The site on CymR, an HTH-type transcriptional regulator, poses a mixed chemical problem. Leucines and tyrosines lie among charged side chains, so an antibody Fv must cover greasy surface without burying charges that lack partners. Every structure and outcome here comes from computer prediction, with nothing measured at the bench.

Target: MTVSAKTEYACIAMIQLAARYESGQPARLREIVEAQGIPQPFLVQIMAQLKAAGLVLTSRGAAGGYRLAYAPDRISLADIFQVIEGSGDQTESNLQKPTPATEALCGVWGQICQARTKILEEVTLANLAARVAEQPDEMFYI

Starting Fv: VH: QITLKESGPTLVKPTQTLTLTCTFSGFSKSPPVVEESWIRQPPGKALEWLASISKNDVKSYNPSLKSRLTVTKDTSKNQVVLTMTNMDPVDTATYYCARQRRLSLKYWGQGTLVTVSS VL: DIQMTQSPSSLSTSVGDRVTITCRASQDIFDALAWYQQKPGKAPKLLIYDVTTLQSGVASRFSGSGSGTDFTFTISSLQPEDVATYFCQQNFFGIVTFGQGTKLEIK

The predicted pose of the binder on its target:
Amino acid sequence: MTVSAKTEYACIAMIQLAARYESGQPARLREIVEAQGIPQPFLVQIMAQLKAAGLVLTSRGAAGGYRLAYAPDRISLADIFQVIEGSGDQTESNLQKPTPATEALCGVWGQICQARTKILEEVTLANLAARVAEQPDEMFYI
Amino acid sequence: QITLKESGPTLVKPTQTLTLTCTFSGFSKSPPVVEESWIRQPPGKALEWLASISKNDVKSYNPSLKSRLTVTKDTSKNQVVLTMTNMDPVDTATYYCARQRRLSLKYWGQGTLVTVSS
Amino acid sequence: DIQMTQSPSSLSTSVGDRVTITCRASQDIFDALAWYQQKPGKAPKLLIYDVTTLQSGVASRFSGSGSGTDFTFTISSLQPEDVATYFCQQNFFGIVTFGQGTKLEIK
């Protein structure tokens, strides 16, 4: 199971916005590019999709930029995946004629898909931002 | 077809607790970040937001009323419940439930007038 | 708390006139602003969200503009069915506040 580069970049950008949410300070596109190393053409597309879906707000002018539309504890990884990847991620058989073996495997694939969905729904930007704040230079205190 | 309907008492005495239920239907898949909200409007006055609850059960409350409000949801019944304690005649209003999308209230119930008097 | 100051509080004008209503936020709310129409005895109806975006099914004579703290709602040519109360709404930081409303009447 793989996460697309575009989806990974979107999650990383949103985590950075989550970290500054309480300050109210927007992040400029360049700030995210420089902090995270995300290729700017991808980030432009990602921010446009996130804004169109209502997950980020924009402001113009010298003090402008991007910020989360909602508090970090309201935005799950599932929300971001839905915006970037859309629907149609199916685990159906590639065979045209189903058999008992096909049905047994598709049952297992369905369970895996459900488990993935549950994890994505339970993990919020608040959870991830908190984990980022606990990075190694702060965690090596013993 | 998306519908929301408020239900609960229309007359409440001072100091009592108001419990209102919003029943919603017609939603098969939720868009990203959808919230159910409660709003009230005293007769002839401005709208006042009370509370919201997200699909992942995160709650927010009007800060001036937070100590009196509780919002909960029962996804198995498609219901959102508002509880407001220590009712006072100034709380007389039409109470609406609404579904929030993109930071705006797109779908509204018809509202229910709650009168608080002795 | 973010306050929304809406003006005018009431307006009486003629069919076909341009109507302008303003809202001022007490701080920058980015594009987290919506406009509603409410007719007597009815629930509010969303007209515009994200400052400028018309809700599906809303007539093109309605429009919104502005940025930051200053926002404007316009009816390009007033129609008889537009008699209602109009108000703005912000949702910045997850706390929702509404303007006081503008009662629109026809002379």

Numbering runs sequentially along each chain, without an antibody numbering scheme.

## Trial 1: Light-chain F30W

Problem: What does light-chain F30W do in CDR-L1?

Solution: It ranks better than the start and is carried forward. Phenylalanine lies against target P26, L57, T58, S59 and R67. Tryptophan keeps these and adds G65 and Y66, so longer reach probably helps. Light-chain D50 also gains a salt bridge to target K51.

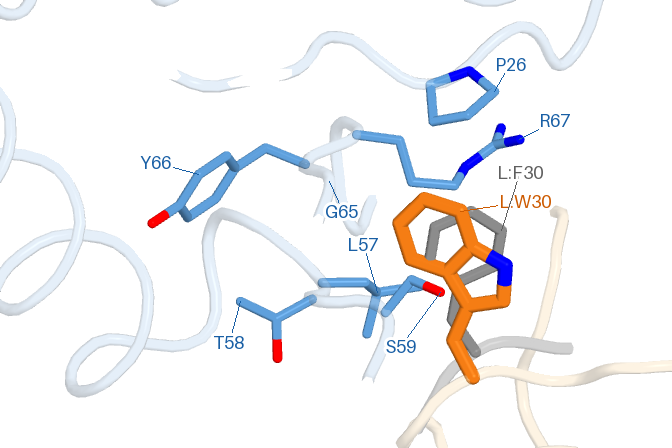
Light-chain F30W, with the old side chain gray, the new one orange, and target residues including L57, Y66 and R67 blue. Only one of the repeated predictions is pictured each time, with dashes for its possible hydrogen bonds; the text follows the consensus of the predictions, so the two can differ.

## Trial 2: Heavy-chain S54A

Problem: Does removing a CDR-H2 hydroxyl with heavy-chain S54A matter?

Solution: The mutation is predicted to be harmless, but is not kept. Serine only grazes target R74 and alanine makes no lasting contact, so there seems little to lose.

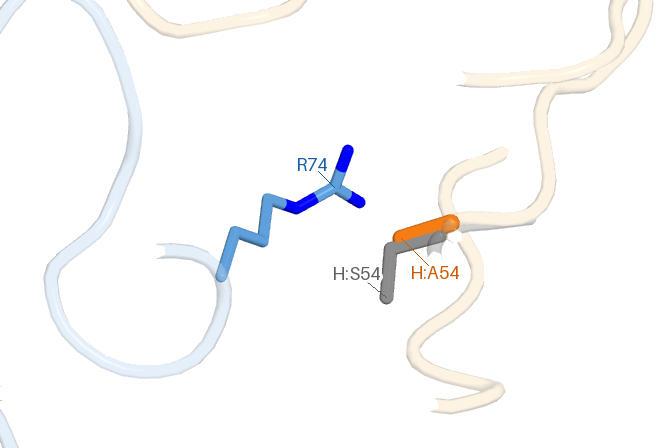
Heavy-chain S54A with target R74.

## Trial 3: Heavy-chain E35F+Q100L

Problem: How does the more hydrophobic heavy-chain E35F+Q100L fare?

Solution: It ranks far worse than the best design so far. The glutamate forms a salt bridge with target R74, while the glutamine brushes target Y70. The variant cannot be placed reliably on CymR. Losing the charge pair is a plausible cause, though this trial cannot separate the mutations.

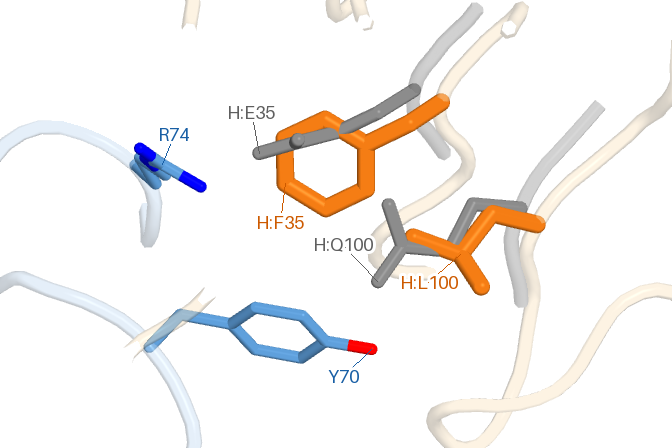
Heavy-chain E35F+Q100L with target Y70 and R74.

## Trial 4: Light-chain F93M

Problem: What happens when light-chain F93M replaces a CDR-L3 ring?

Solution: The change is predicted to be helpful and is kept. Phenylalanine touches target Y21 and R67, methionine only Y21. A flexible chain may fit more comfortably, but the contacts alone do not explain the gain.

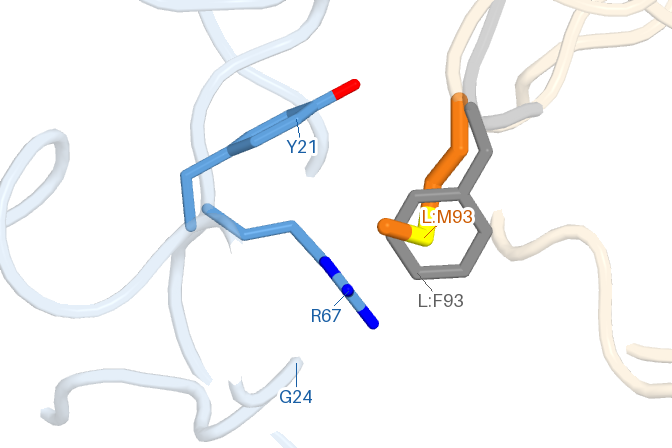
Light-chain F93M with target Y21, G24 and R67.

## Trial 5: Light-chain A32R

Problem: How does light-chain A32R suit CDR-L1?

Solution: It is predicted to be very harmful. Both residues meet target L57, but arginine brings bulk and charge to a hydrophobic spot, probably displacing its neighbors. Light-chain D31 loses its salt bridge to target K51, light-chain W30 loses target Y66, and heavy-chain V33 loses target L55.

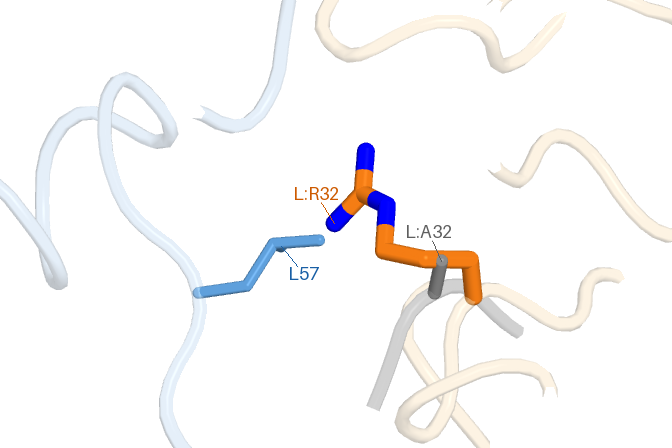
Light-chain A32R with target L57.

## Trial 6: Heavy-chain S52W

Problem: What does the large ring of heavy-chain S52W do?

Solution: This variant ranks far worse. Unlike serine, tryptophan rests against target R74, but hydrogen bonds from heavy-chain S60 to target R74 and from the heavy-chain R102 backbone to target Y70 disappear. Light-chain A32 also leaves target L57. The rigid ring may wedge the surfaces apart.

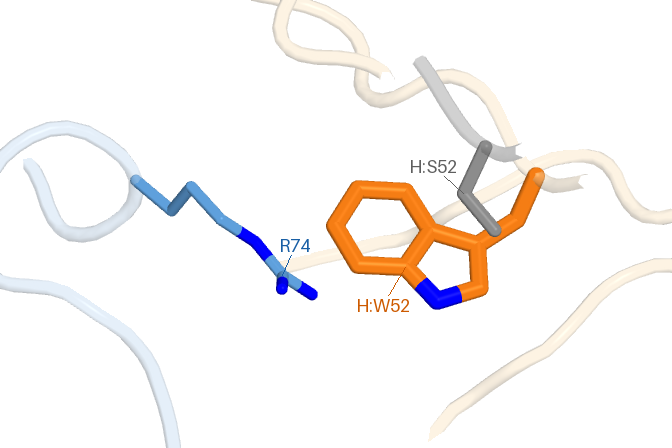
Heavy-chain S52W with target R74.

## Trial 7: Heavy-chain R101E+L105F

Problem: What follows from heavy-chain R101E+L105F in CDR-H3?

Solution: The pair ranks better and joins the best design so far. Before and after, position 101 only skims target Y70 and position 105 has no stable target contact. Elsewhere, heavy-chain P32 gains target A53 and L55, and light-chain D31 adds a hydrogen bond to the target T58 backbone, while heavy-chain V33 loses target D79. The benefit looks indirect, and neither mutation can take sole credit.

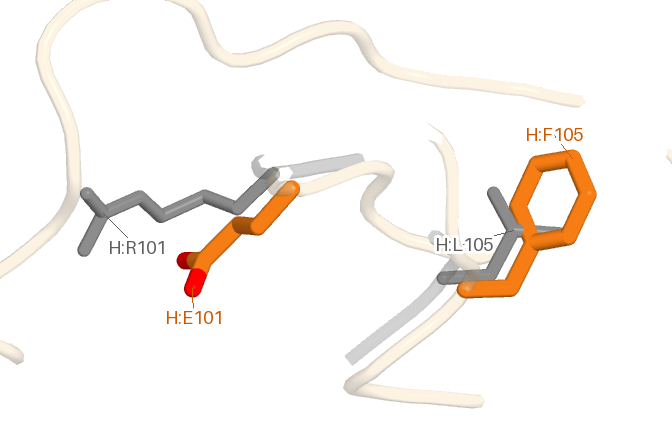
Heavy-chain R101E+L105F, with no target residue near enough to draw.

## Trial 8: Heavy-chain S52R + light-chain W30M

Problem: How do heavy-chain S52R + light-chain W30M behave together?

Solution: They rank about level with the best design so far, which stays. Arginine presses closer to target R74 than serine does, despite their like charges; perhaps it bends where tryptophan cannot. Methionine keeps the contacts of light-chain W30 except target G65.

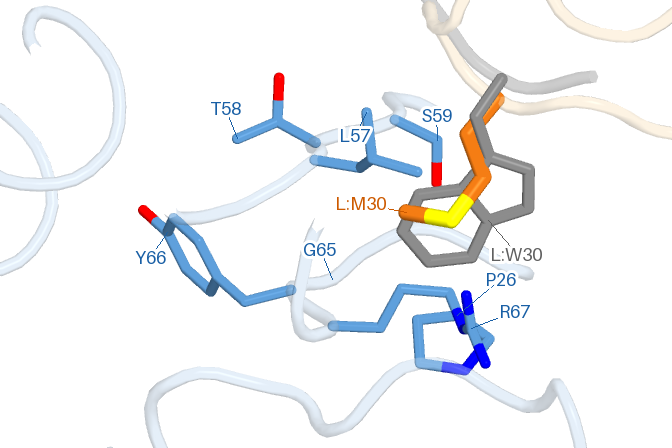
Light-chain W30M with target residues including L57, G65 and Y66.

## Trial 9: Light-chain W30F+A32S

Problem: Where does light-chain W30F+A32S rank?

Solution: It ranks worse. Phenylalanine gives up target G65 and Y66, and the polar serine scarcely reaches target L57. Heavy-chain P32 and V33 also lose target L55. Trial 1 suggests the smaller ring contributes, but serine's share is unknown.

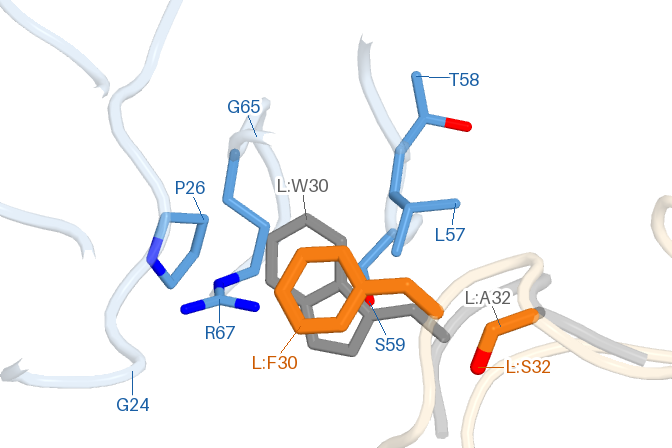
Light-chain W30F+A32S with target residues including P26, L57 and G65.

## Trial 10: Light-chain F92L

Problem: What is the effect of light-chain F92L in CDR-L3?

Solution: It is predicted to be harmless and is left aside. Phenylalanine sits against target L57 and R67, which leucine hardly touches, and light-chain A32 loses target L57 too. The contacts do not explain why this costs so little.

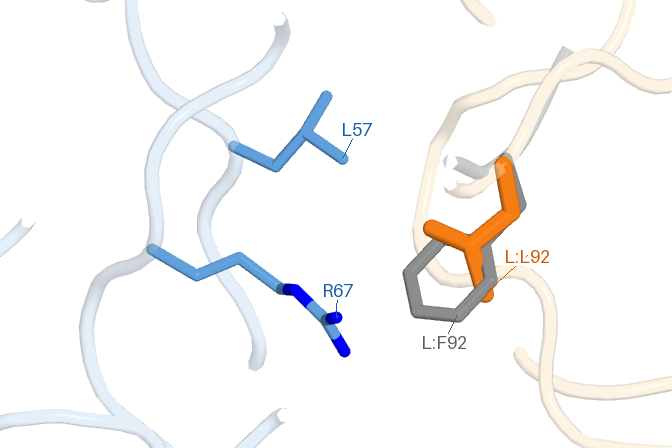
Light-chain F92L with target L57 and R67.

## Trial 11: Heavy-chain S60P

Problem: How does CDR-H2 respond to heavy-chain S60P?

Solution: The ranking barely moves, so serine stays. Proline gives up the hydrogen bond to target R74, while heavy-chain R102 gains target G54. That bond appears dispensable, perhaps because heavy-chain E35 still pairs with the arginine.

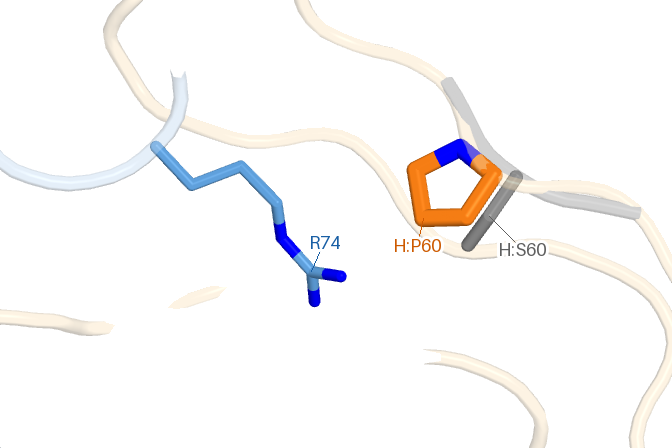
Heavy-chain S60P with target R74.

## Trial 12: Heavy-chain P31V

Problem: Does replacing a CDR-H1 proline through heavy-chain P31V change anything?

Solution: The swap is predicted to be harmless, without being adopted. Either residue only brushes target A53 and Q82, suggesting a peripheral position.

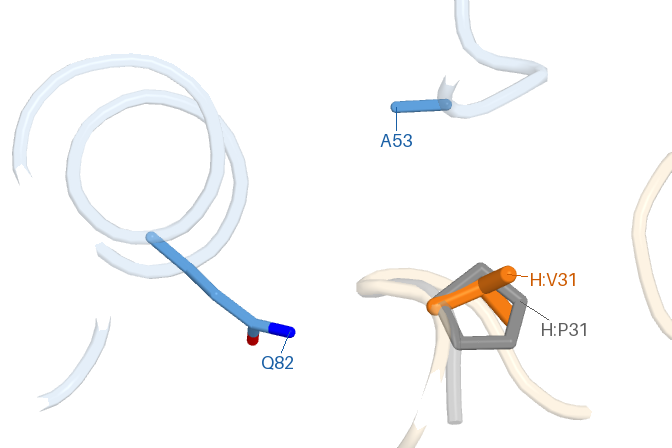
Heavy-chain P31V with target A53 and Q82.

## Trial 13: Heavy-chain Q100M

Problem: How does heavy-chain Q100M fare in CDR-H3?

Solution: It ranks about the same, and glutamine remains. A faint contact with target Y70 vanishes. The amide seems unnecessary, which points toward heavy-chain E35F as the trouble in trial 3.

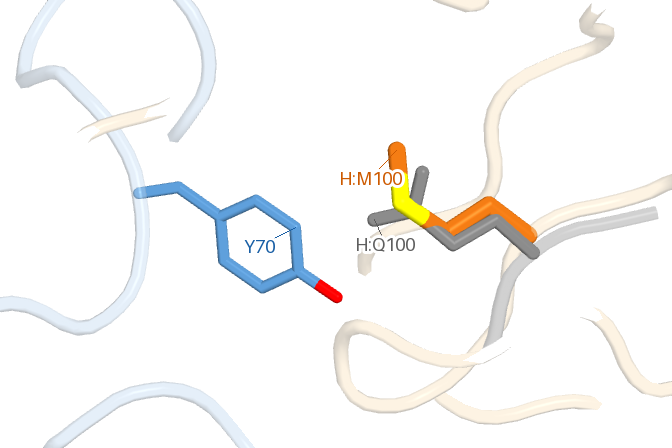
Heavy-chain Q100M with target Y70.

## Trial 14: Light-chain T52S

Problem: What does trimming a methyl group with light-chain T52S do?

Solution: The ranking is essentially unchanged, and threonine is retained. Neither residue holds a target contact from this CDR-L2 position, which probably explains the indifference.

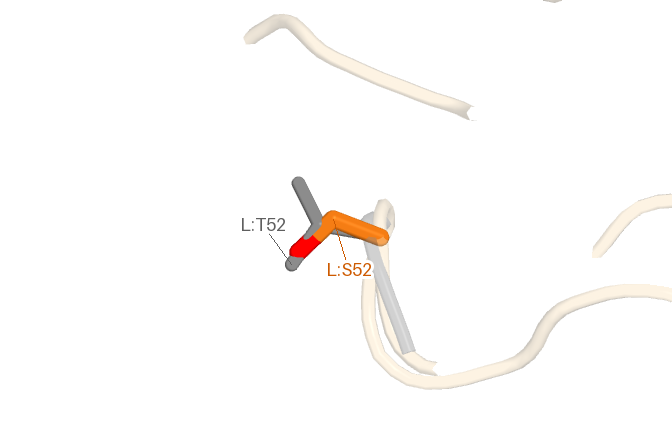
Light-chain T52S, with no target residue close enough to show.

## Trial 15: Light-chain W30M

Problem: What does light-chain W30M do alone?

Solution: It is predicted to be harmless, though tryptophan stays. Methionine loses target G65 but holds the rest, including Y66, which phenylalanine misses. Reaching that far may matter more than being aromatic.

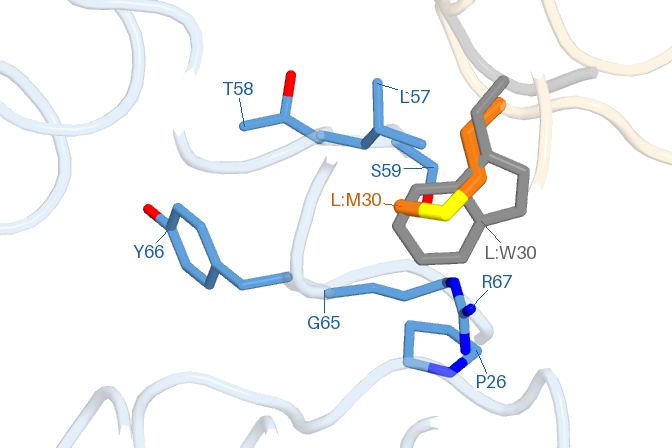
Light-chain W30M with target residues including G65, Y66 and R67.

## Trial 16: Heavy-chain V33W

Problem: What comes of enlarging a CDR-H1 side chain with heavy-chain V33W?

Solution: The design ranks far worse. Tryptophan touches target L55 and Y70 just as valine does, while neighboring heavy-chain P32 loses target A53 and L55. The extra bulk probably lifts the loop off this hydrophobic patch.

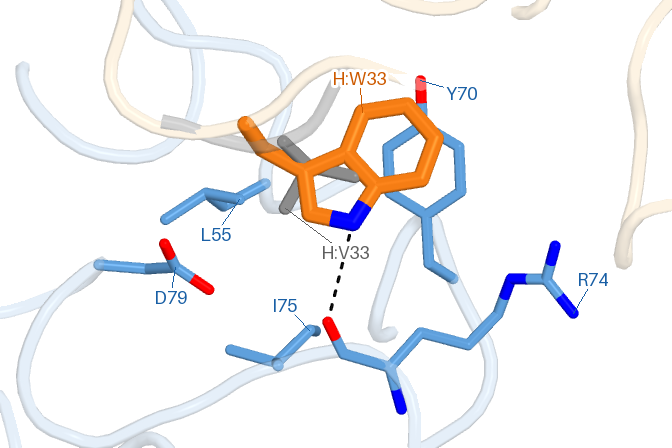
Heavy-chain V33W with target residues including L55, Y70 and D79.

## Trial 17: Heavy-chain E35R

Problem: What happens when heavy-chain E35R reverses a charge?

Solution: The mutation is predicted to be very harmful. Glutamate's salt bridge to target R74 is no longer possible, and no dependable bound arrangement emerges. Together with trial 3, this suggests that the target arginine needs an acidic partner here.

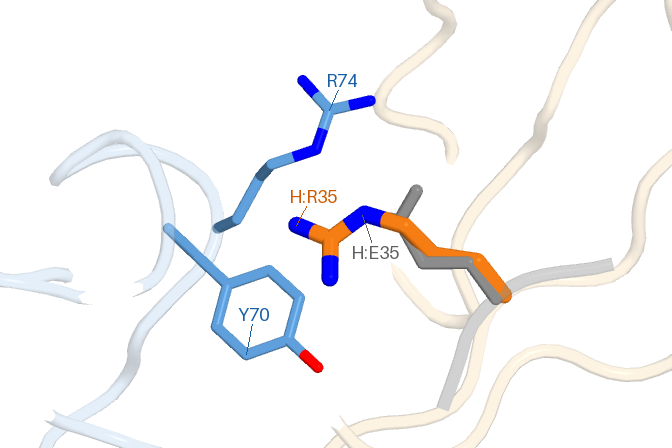
Heavy-chain E35R laid onto the earlier design's pose, with target Y70 and R74.

## What the predictions favor

The best design overall carries light-chain F30W+F93M and heavy-chain R101E+L105F. It ranks far better than the start, and its interface is predicted with moderate confidence.

Final Fv: VH: QITLKESGPTLVKPTQTLTLTCTFSGFSKSPPVVEESWIRQPPGKALEWLASISKNDVKSYNPSLKSRLTVTKDTSKNQVVLTMTNMDPVDTATYYCARQERLSFKYWGQGTLVTVSS VL: DIQMTQSPSSLSTSVGDRVTITCRASQDIWDALAWYQQKPGKAPKLLIYDVTTLQSGVASRFSGSGSGTDFTFTISSLQPEDVATYFCQQNFMGIVTFGQGTKLEIK

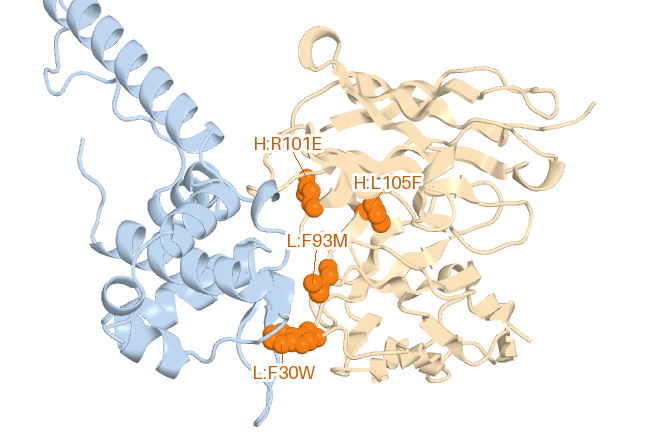
The final complex, with the target pale blue, the binder pale orange, and side chains that differ from the start as orange spheres.

The predictions favor complementary charges, most clearly heavy-chain E35 opposite target R74. The modelled interface also pairs heavy-chain K55 with target D79, and light-chain D31 and D50 with target K51. Heavy-chain R102 and L103 hold target Y70 through backbone hydrogen bonds, though neither is varied here.

On the hydrophobic surface, they favor matching size to space. Light-chain 30 does best with tryptophan or methionine reaching target Y66, and light-chain 93 prefers methionine to phenylalanine beside target Y21. Compact residues suit light-chain 32 against target L57 and heavy-chain 33 against target L55 and Y70. Heavy-chain E101 and F105 are favored as a pair, despite little direct contact.

The changes to avoid, by these predictions, are removing the acid at heavy-chain 35, placing arginine at light-chain 32, and forcing tryptophan into heavy-chain 33 or 52.